Interviewer: What chemical problem does this site pose for a binder?

Designer: It is a largely helical surface where oily side chains lie among charged and polar ones, so a binder has to cover the former without leaving the latter buried and unpaired. The target is a CheY-like receiver domain from Spirosoma, and the binder is a nanobody. Every structure and binding change here is computed, with nothing measured at the bench.

Interviewer: The target sequence is: MDSLKTDQQTDTPYSPVHQHNFQKATLLVVEDQEDIWTLVHFSLKKFFPDVTLHRCANRKQVIGYLTNCLTNQTALPKLILQDLYLPQSAVGFGLLNDVRMLLGNQQQIPILVMSSSVAEADIRQAYQQGASFYIVKPQTMNRWLSLAQSLRQFWWEQGVLPLDSTGGSE

The starting nanobody, numbered straight along the chain rather than by an antibody scheme, is: QVQLVESGGGLVQAGGSLRLSCAASGFTLKSANMAWYRQAPGKEREWVAAIFEPNDFIKYADSVKGRFTISRDNAKNTVYLQMNSLKPEDTAVYYCYVFLEEDYWGQGTQVTVSA

The two are predicted to dock like this:
Amino acid sequence: MDSLKTDQQTDTPYSPVHQHNFQKATLLVVEDQEDIWTLVHFSLKKFFPDVTLHRCANRKQVIGYLTNCLTNQTALPKLILQDLYLPQSAVGFGLLNDVRMLLGNQQQIPILVMSSSVAEADIRQAYQQGASFYIVKPQTMNRWLSLAQSLRQFWWEQGVLPLDSTGGSE
Amino acid sequence: QVQLVESGGGLVQAGGSLRLSCAASGFTLKSANMAWYRQAPGKEREWVAAIFEPNDFIKYADSVKGRFTISRDNAKNTVYLQMNSLKPEDTAVYYCYVFLEEDYWGQGTQVTVSA
């Protein structure tokens, strides 16, 4: 009896803890360029058919979206994929500050910053201002698909996203 | 150029009230997310309250909920912090804050609450 359990090293693909990742799940994408959004949306849709993809094109739309979630006590996004240059990096850094100020320590939604910049200053500042991870933008469709697959596998299938991501009534 | 000027601080007895003002210039307040921070001596600067565009969504730190009220007057380009039921632990320098292309802080206004 117990020897059979020693070969079972993992839960089913969607254990109860991981199943929370898909409950009312939204992936928020912040991208100001329409052609880049089309590419990102296509790649994410292929690997996230069971997750709502919501786009914001600018800082104001993001804050409006999140404050509506908080006011209406509706589900916050499970993860934010944010471009740094929106269209300048100052806007992207401002957005990081706004989101962390708005959500506070009780709503630690992962923010994955996505940028073509490899500048050490941009990377350091993004992490200092609350980025959870820094992703260099892919340059080809195949690399976008690979990124989307990796995001699904790591953040959704293997990781545990924040629980209780409804708007803060507190 | 962006400037934030706080005023309205002073000495007040516990249980009293003060109203802080933050006059903004060099940008339009209606299009910005504004916050109040405070720093007690020997402590880190801490967030107190914020007001967000576009919905005028307001959030308070737990320590001031129900006692402080943030508001803004866009015609005067001014943000306010009404502080009621003040406690000695509210003693701090209060700063107005905005992030545009970088951090902008006011010079601060001292609030002292005596027992």
């Amino acid at each position: 009896m117990d020897s059979l359990k020693t070969d079972q090293q993992t839960d089913t693909p969607y254990s109860p803890v991981h199943q929370h990742n898909f409950q009312k799940a939204t992936l928020l994408v912040v991208e100001d360029q329409e052609d880049i959004w089309t590419l990102v949306h296509f790649s994410l849709k292929k690997f996230f058919p069971d997750v709502t993809l919501h786009r914001c094109a600018n800082r104001k739309q993001v804050i409006g979206y999140l404050t509506n979630c908080l006011t209406n006590q509706t589900a916050l996004p499970k993860l934010i994929l944010q471009d740094l240059y929106l269209p300048q990096s100052a806007v992207g850094f401002g957005l990081l500050n706004d989101v962390r100020m708005l959500l506070g320590n009780q709503q630690q939604i992962p923010i994955l910053v996505m940028s073509s910049s490899v500048a050490e200053a941009d990377i350091r500042q993004a992490y200092q201002q609350g980025a959870s991870f820094y992703i260099v933008k892919p340059q080809t469709m195949n690399r976008w698909l690979s990124l989307a697959q990796s995001l699904r596998q790591f953040w959704w299938e293997q990781g545990v996203l924040p629980l209780d991501s409804t708007g803060g009534s507190e | 150029q962006v400037q934030l000027v706080e005023s309205g601080g002073g000495l007040v007895q516990a249980g009293g009230s003060l109203r802080l003002s933050c006059a903004a210039s060099g940008f339009t307040l209606k299009s910005a997310n504004m916050a109040w921070y405070r720093q007690a001596p020997g402590k880190e600067r801490e967030w107190v309250a914020a007001i967000f565009e576009p919905n005028d969504f307001i959030k308070y730190a737990d320590s001031v909920k129900g006692r402080f009220t943030i508001s803004r007057d866009n015609a005067k380009n001014t943000v306010y912090l009404q502080m009621n039921s003040l406690k000695p632990e509210d003693t701090a320098v209060y700063y107005c804050y905005v992030f545009l292309e970088e951090d902008y802080w006011g010079q601060g206004t001292q609030v002292t609450v005596s027992a």

How do they meet?

Designer: In the model, the binder's A35, W47, A50 and F52 gather around the target's M101. CDR2 lies along the target's helix from K60 to L70 and also reaches L102. N33 in CDR1 hydrogen-bonds to the target's D98, and F99 in CDR3 rests against its F93, G94 and N97. Each design is compared with the parent sequence, meaning the best one so far.

Interviewer: What does F57W do in CDR2?

Designer: Predicted binding is weaker. The binder's F57 lies against the target's T67, L70 and L102, whereas the tryptophan design has no reliable docked position. The double ring may be too bulky for that patch. The parent sequence keeps F57.

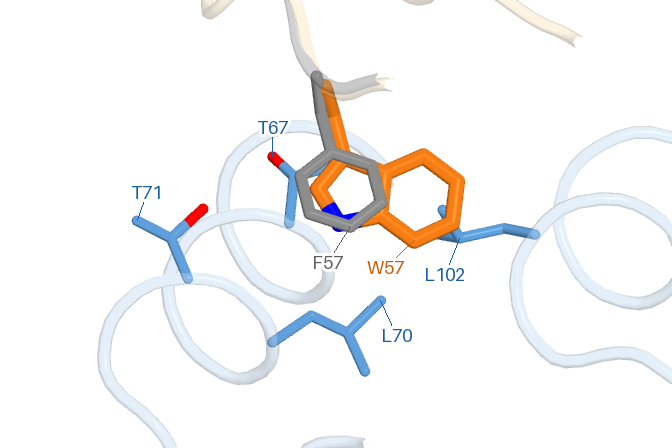
F57W overlaid on the earlier pose near the target's T67, L70, T71 and L102, with the old side chain gray, the new one orange and target residues blue. Here and below, any dashes link polar atoms that lie close in one sampled model; the text follows the consensus of the predictions, so the two can differ.

Interviewer: And P54D, in the same loop?

Designer: It also weakens predicted binding. The proline sits against the target's K60, I63 and G64, and with aspartate the model cannot settle on a complex. Proline offers a nonpolar ring and restrains the backbone, and losing either could matter. P54 stays.

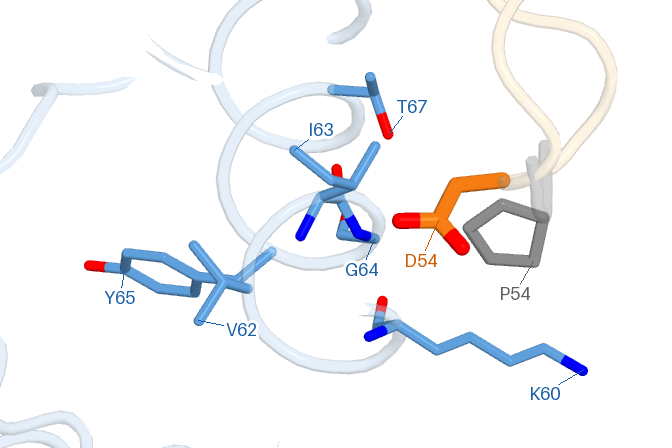
P54D overlaid on the earlier pose, near the target's K60, I63, G64 and T67.

Interviewer: How does F52W fare?

Designer: Weaker binding is predicted, so the swap is dropped. The binder's F52 nestles among the target's I63, M101 and L102, a hydrophobic cluster well suited to a phenyl ring. The tryptophan design's placement is uncertain, and I suspect there is little spare room.

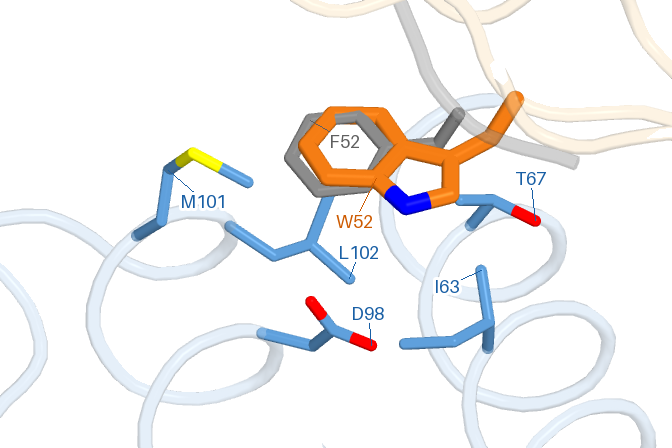
F52W with the target's I63, T67, D98, M101 and L102.

Interviewer: Over in CDR3, what about F99L?

Designer: Predicted binding weakens here too. Besides touching the target's F93, G94 and N97, the binder's F99 makes a backbone hydrogen bond to R59. Leucine yields no dependable pose. A flat ring may lie better than a branched chain over the surface that glycine leaves open, and F99 remains.

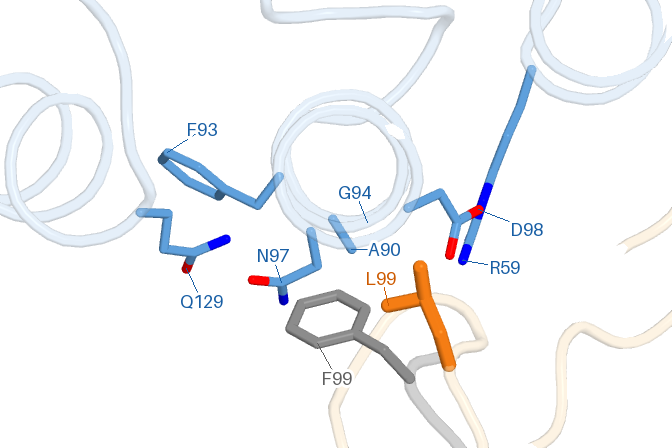
F99L overlaid on the earlier pose, near the target's R59, F93, G94 and N97.

Interviewer: What happens with F57Y?

Designer: Predicted binding is stronger, and this becomes the parent sequence. Tyrosine keeps phenylalanine's contacts with the target's T67, L70 and L102, while the binder's N55 now also leans on T67. No hydrogen bond to the target appears for the hydroxyl, so the gain may come from a subtle settling of the loop.

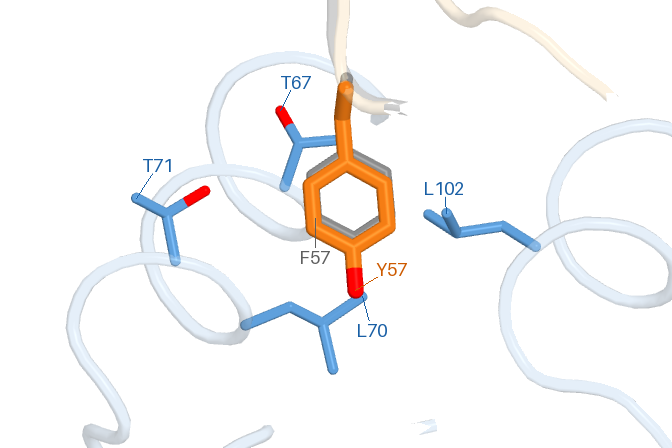
F57Y beside the target's T67, L70, T71 and L102.

Interviewer: And F99H on that background?

Designer: Predicted binding is essentially unchanged. Histidine keeps the backbone bond to the target's R59 and the contact with G94, and adds hydrogen bonds to the backbone of A90 and G94. It gives up F93, though, and the binder's N55 no longer leans on T67. The gains and losses seem to cancel, which fits the idea that a flat ring suits this spot. The parent sequence keeps phenylalanine.

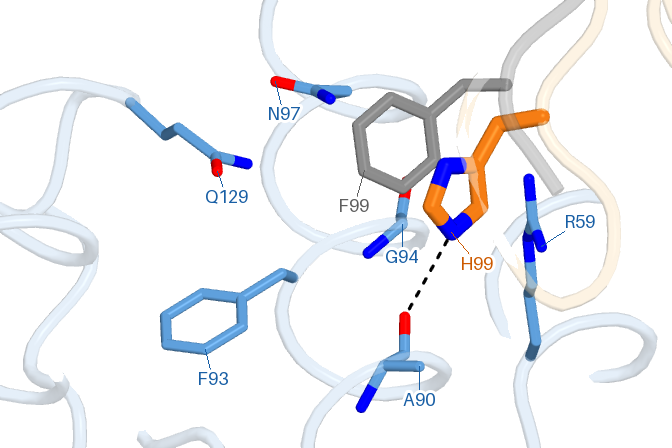
F99H with the target's R59, A90, F93, G94 and N97.

Interviewer: What comes of L100K+E101D?

Designer: Much weaker predicted binding, and neither swap is kept. In the parent sequence, these CDR3 residues only graze the target, L100 at R59 and E101 at A90, yet the new design has no trustworthy pose. Lysine near arginine could be repulsive, but this design cannot separate the two swaps.

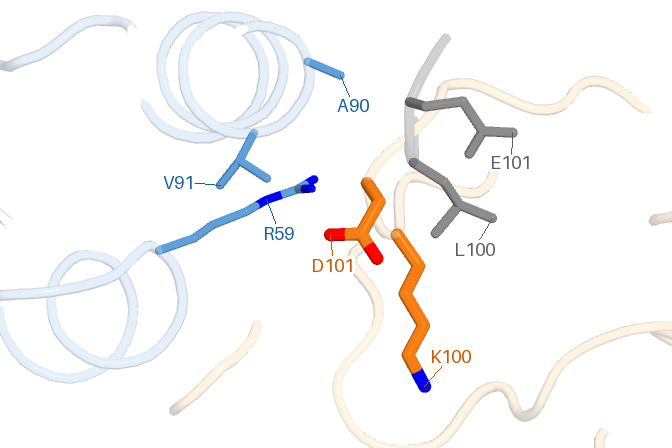
L100K+E101D overlaid on the earlier pose, near the target's R59, A90 and V91.

Interviewer: Further along CDR3, what does D103M do?

Designer: It makes predicted binding much stronger and is carried forward. The aspartate has no consistent contact with the target, whereas methionine lies across its F93, G94 and N97. A flexible, nonpolar chain plausibly suits that patch better than a short, charged one.

The surroundings shift as well. The binder's Y37 gains a hydrogen bond to the target's N97, its Y97 gains one to D98, and its F52 now touches D98. The binder's F99 loses its backbone bond to R59, so the benefit probably reflects a wider reseating of the interface.

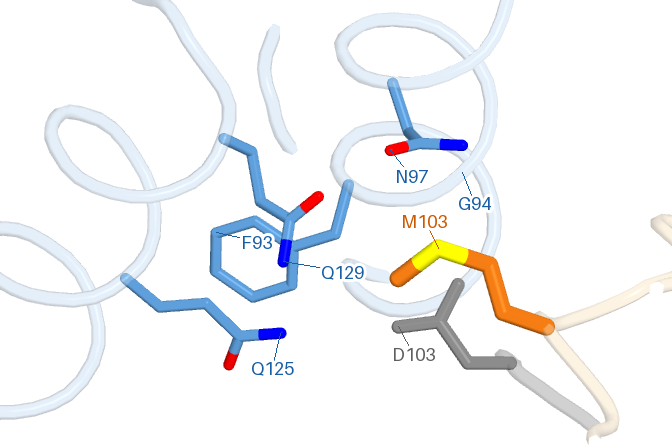
D103M, with the old binder overlaid on the new pose, near the target's F93, G94, N97, Q125 and Q129.

Interviewer: Back in CDR2, how about N55L?

Designer: Binding is predicted to be weaker. The binder's asparagine hydrogen-bonds to the target's T67, N68 and the backbone of G64. Leucine touches T67 and T71, but its side chain cannot make those bonds, and nonpolar contact apparently does not compensate. N55 stays.

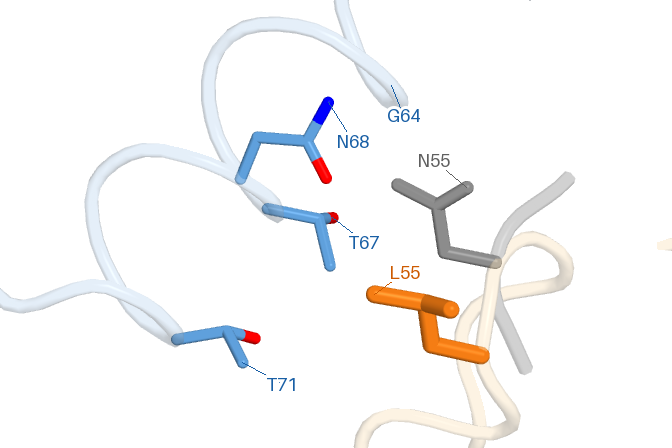
N55L beside the target's G64, T67, N68 and T71.

Interviewer: And the same exchange in CDR1, N33L?

Designer: Predicted binding is far weaker, so N33 stays too. It sits against the target's D98 and hydrogen-bonds to it, while the leucine design cannot be placed with confidence. A likely reason is that leucine would cover the carboxylate without offering it a partner.

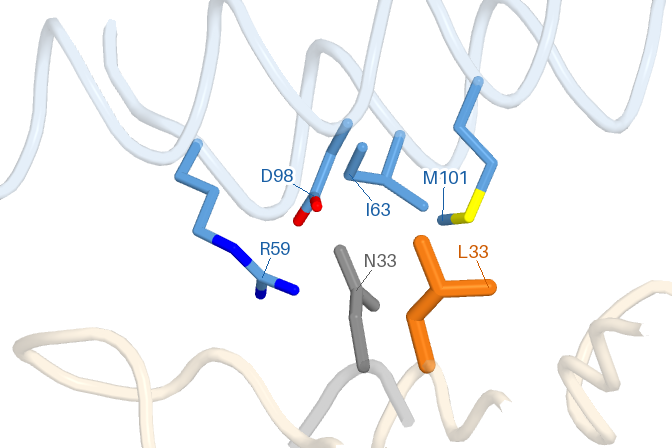
N33L with the target's R59, I63, D98 and M101.

Interviewer: What is the effect of E53T?

Designer: It weakens predicted binding and is set aside. Glutamate and threonine at this CDR2 position both just brush the target's I63, but the neighbouring binder residue P54 loses its contact with I63. Threonine's branching might nudge the loop, or the lost charge might matter. The contacts do not settle which.

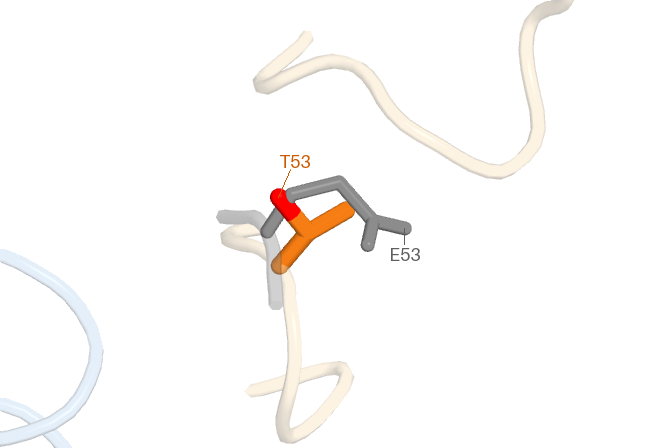
E53T, with no target residue close enough to be drawn.

Interviewer: What about Y97R+F99P in CDR3?

Designer: The prediction is for much weaker binding. In the parent sequence, the binder's Y97 hydrogen-bonds to the target's N97 and D98, and its F99 now lies against R59, V91, G94, L95 and D98. With both rings replaced, no convincing complex emerges. Proline also constrains the backbone, but either swap could be responsible, and both are discarded.

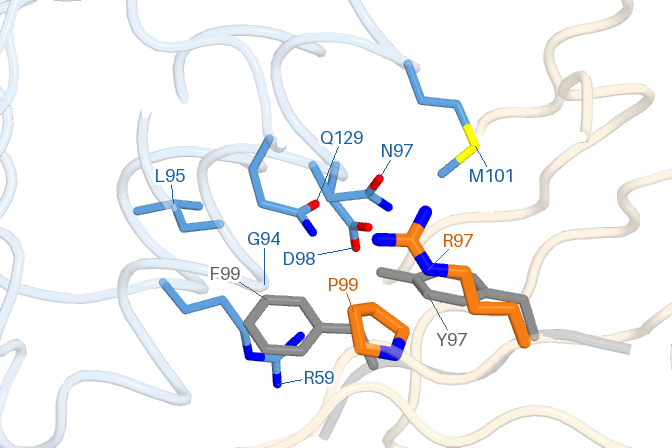
Y97R+F99P overlaid on the earlier pose, near the target's R59, G94, L95, N97 and D98.

Interviewer: How does S31D+E53D turn out?

Designer: Predicted binding strengthens, and both swaps join the parent sequence. In CDR1, the binder's D31 keeps the backbone hydrogen bond that serine makes to the target's R59. Its D53 forms a salt bridge with the target's K60, where the longer glutamate only skims I63. That bridge is an appealing explanation, but extra negative charge near R59 could help too, and neither swap is tested alone.

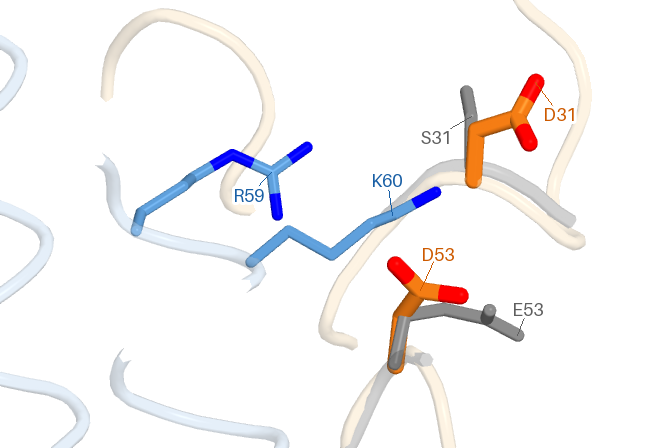
S31D+E53D with the target's R59 and K60.

Interviewer: And E101D by itself?

Designer: Predicted binding stays about level, so the parent sequence keeps E101. Either acid makes only glancing contact with the target's A90 and V91. That points toward L100K as the trouble in the earlier pair, although the background has changed since then.

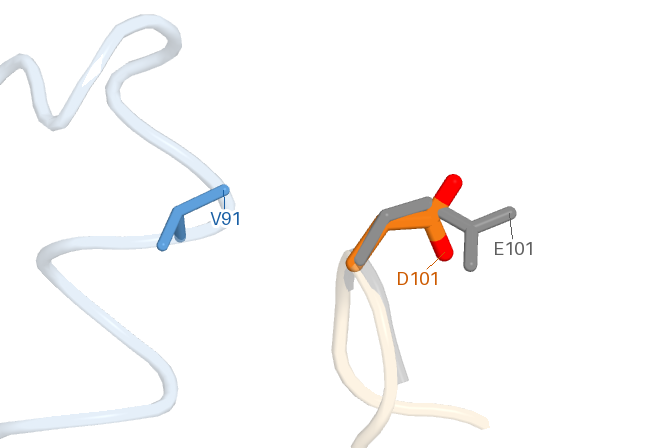
E101D near the target's V91.

Interviewer: What does A32S+E101D give?

Designer: No appreciable change in predicted binding. The binder's A32 has no regular contact with the target, and serine only just reaches R59. D101 again skirts A90 and V91. Both positions seem peripheral enough to tolerate these small changes, and neither swap is retained.

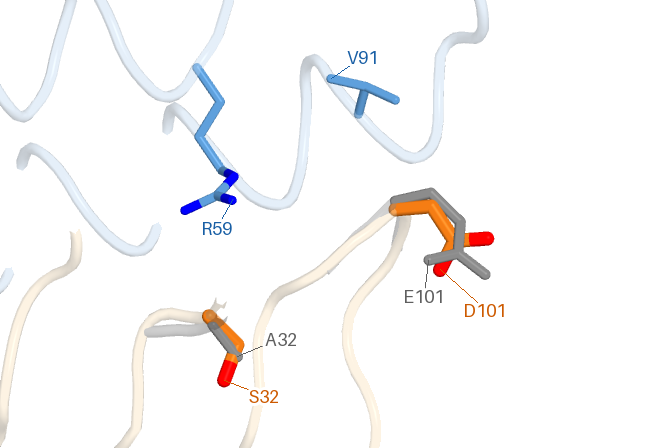
A32S+E101D near the target's R59 and V91.

Interviewer: Which design comes out best overall?

Designer: The one carrying S31D+E53D+F57Y+D103M. Its predicted binding is much stronger than the starting nanobody's, and its interface is modelled with confidence. Its sequence is: QVQLVESGGGLVQAGGSLRLSCAASGFTLKDANMAWYRQAPGKEREWVAAIFDPNDYIKYADSVKGRFTISRDNAKNTVYLQMNSLKPEDTAVYYCYVFLEEMYWGQGTQVTVSA

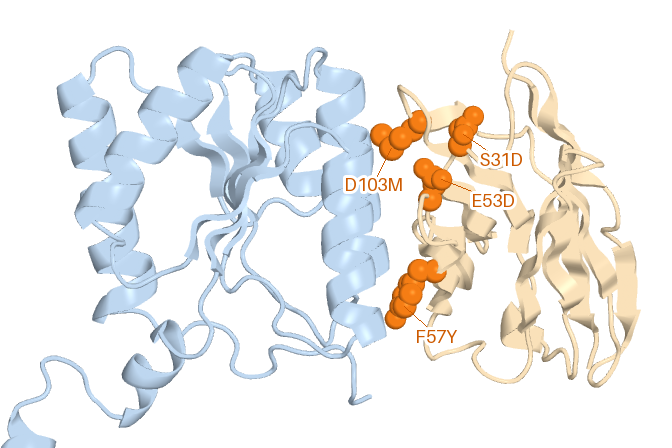
The whole final complex, with the target pale blue, the binder pale orange and the side chains that differ from the start as orange spheres.

Interviewer: So what does this target want from a binder?

Designer: The predictions favor nonpolar cover for its M101, I63, L70 and L102, with phenylalanine at binder position 52, proline at 54 and tyrosine at 57. They favor methionine at 103 over the target's F93, G94 and N97, the largest single gain, and a flat ring at 99.

Around that core, the target's polar groups want partners. The binder's N33 and Y97 serve D98, its Y37 and Y97 serve N97, and its N55 serves T67 and N68. Aspartates at 31 and 53, favored as a pair, face the target's R59 and K60.

The predictions argue against tryptophan at binder positions 52 or 57, leucine at 33, 55 or 99, aspartate at 54 and threonine at 53. L100K+E101D and Y97R+F99P are disfavored as pairs, while conservative swaps at 32 and 101 make little difference.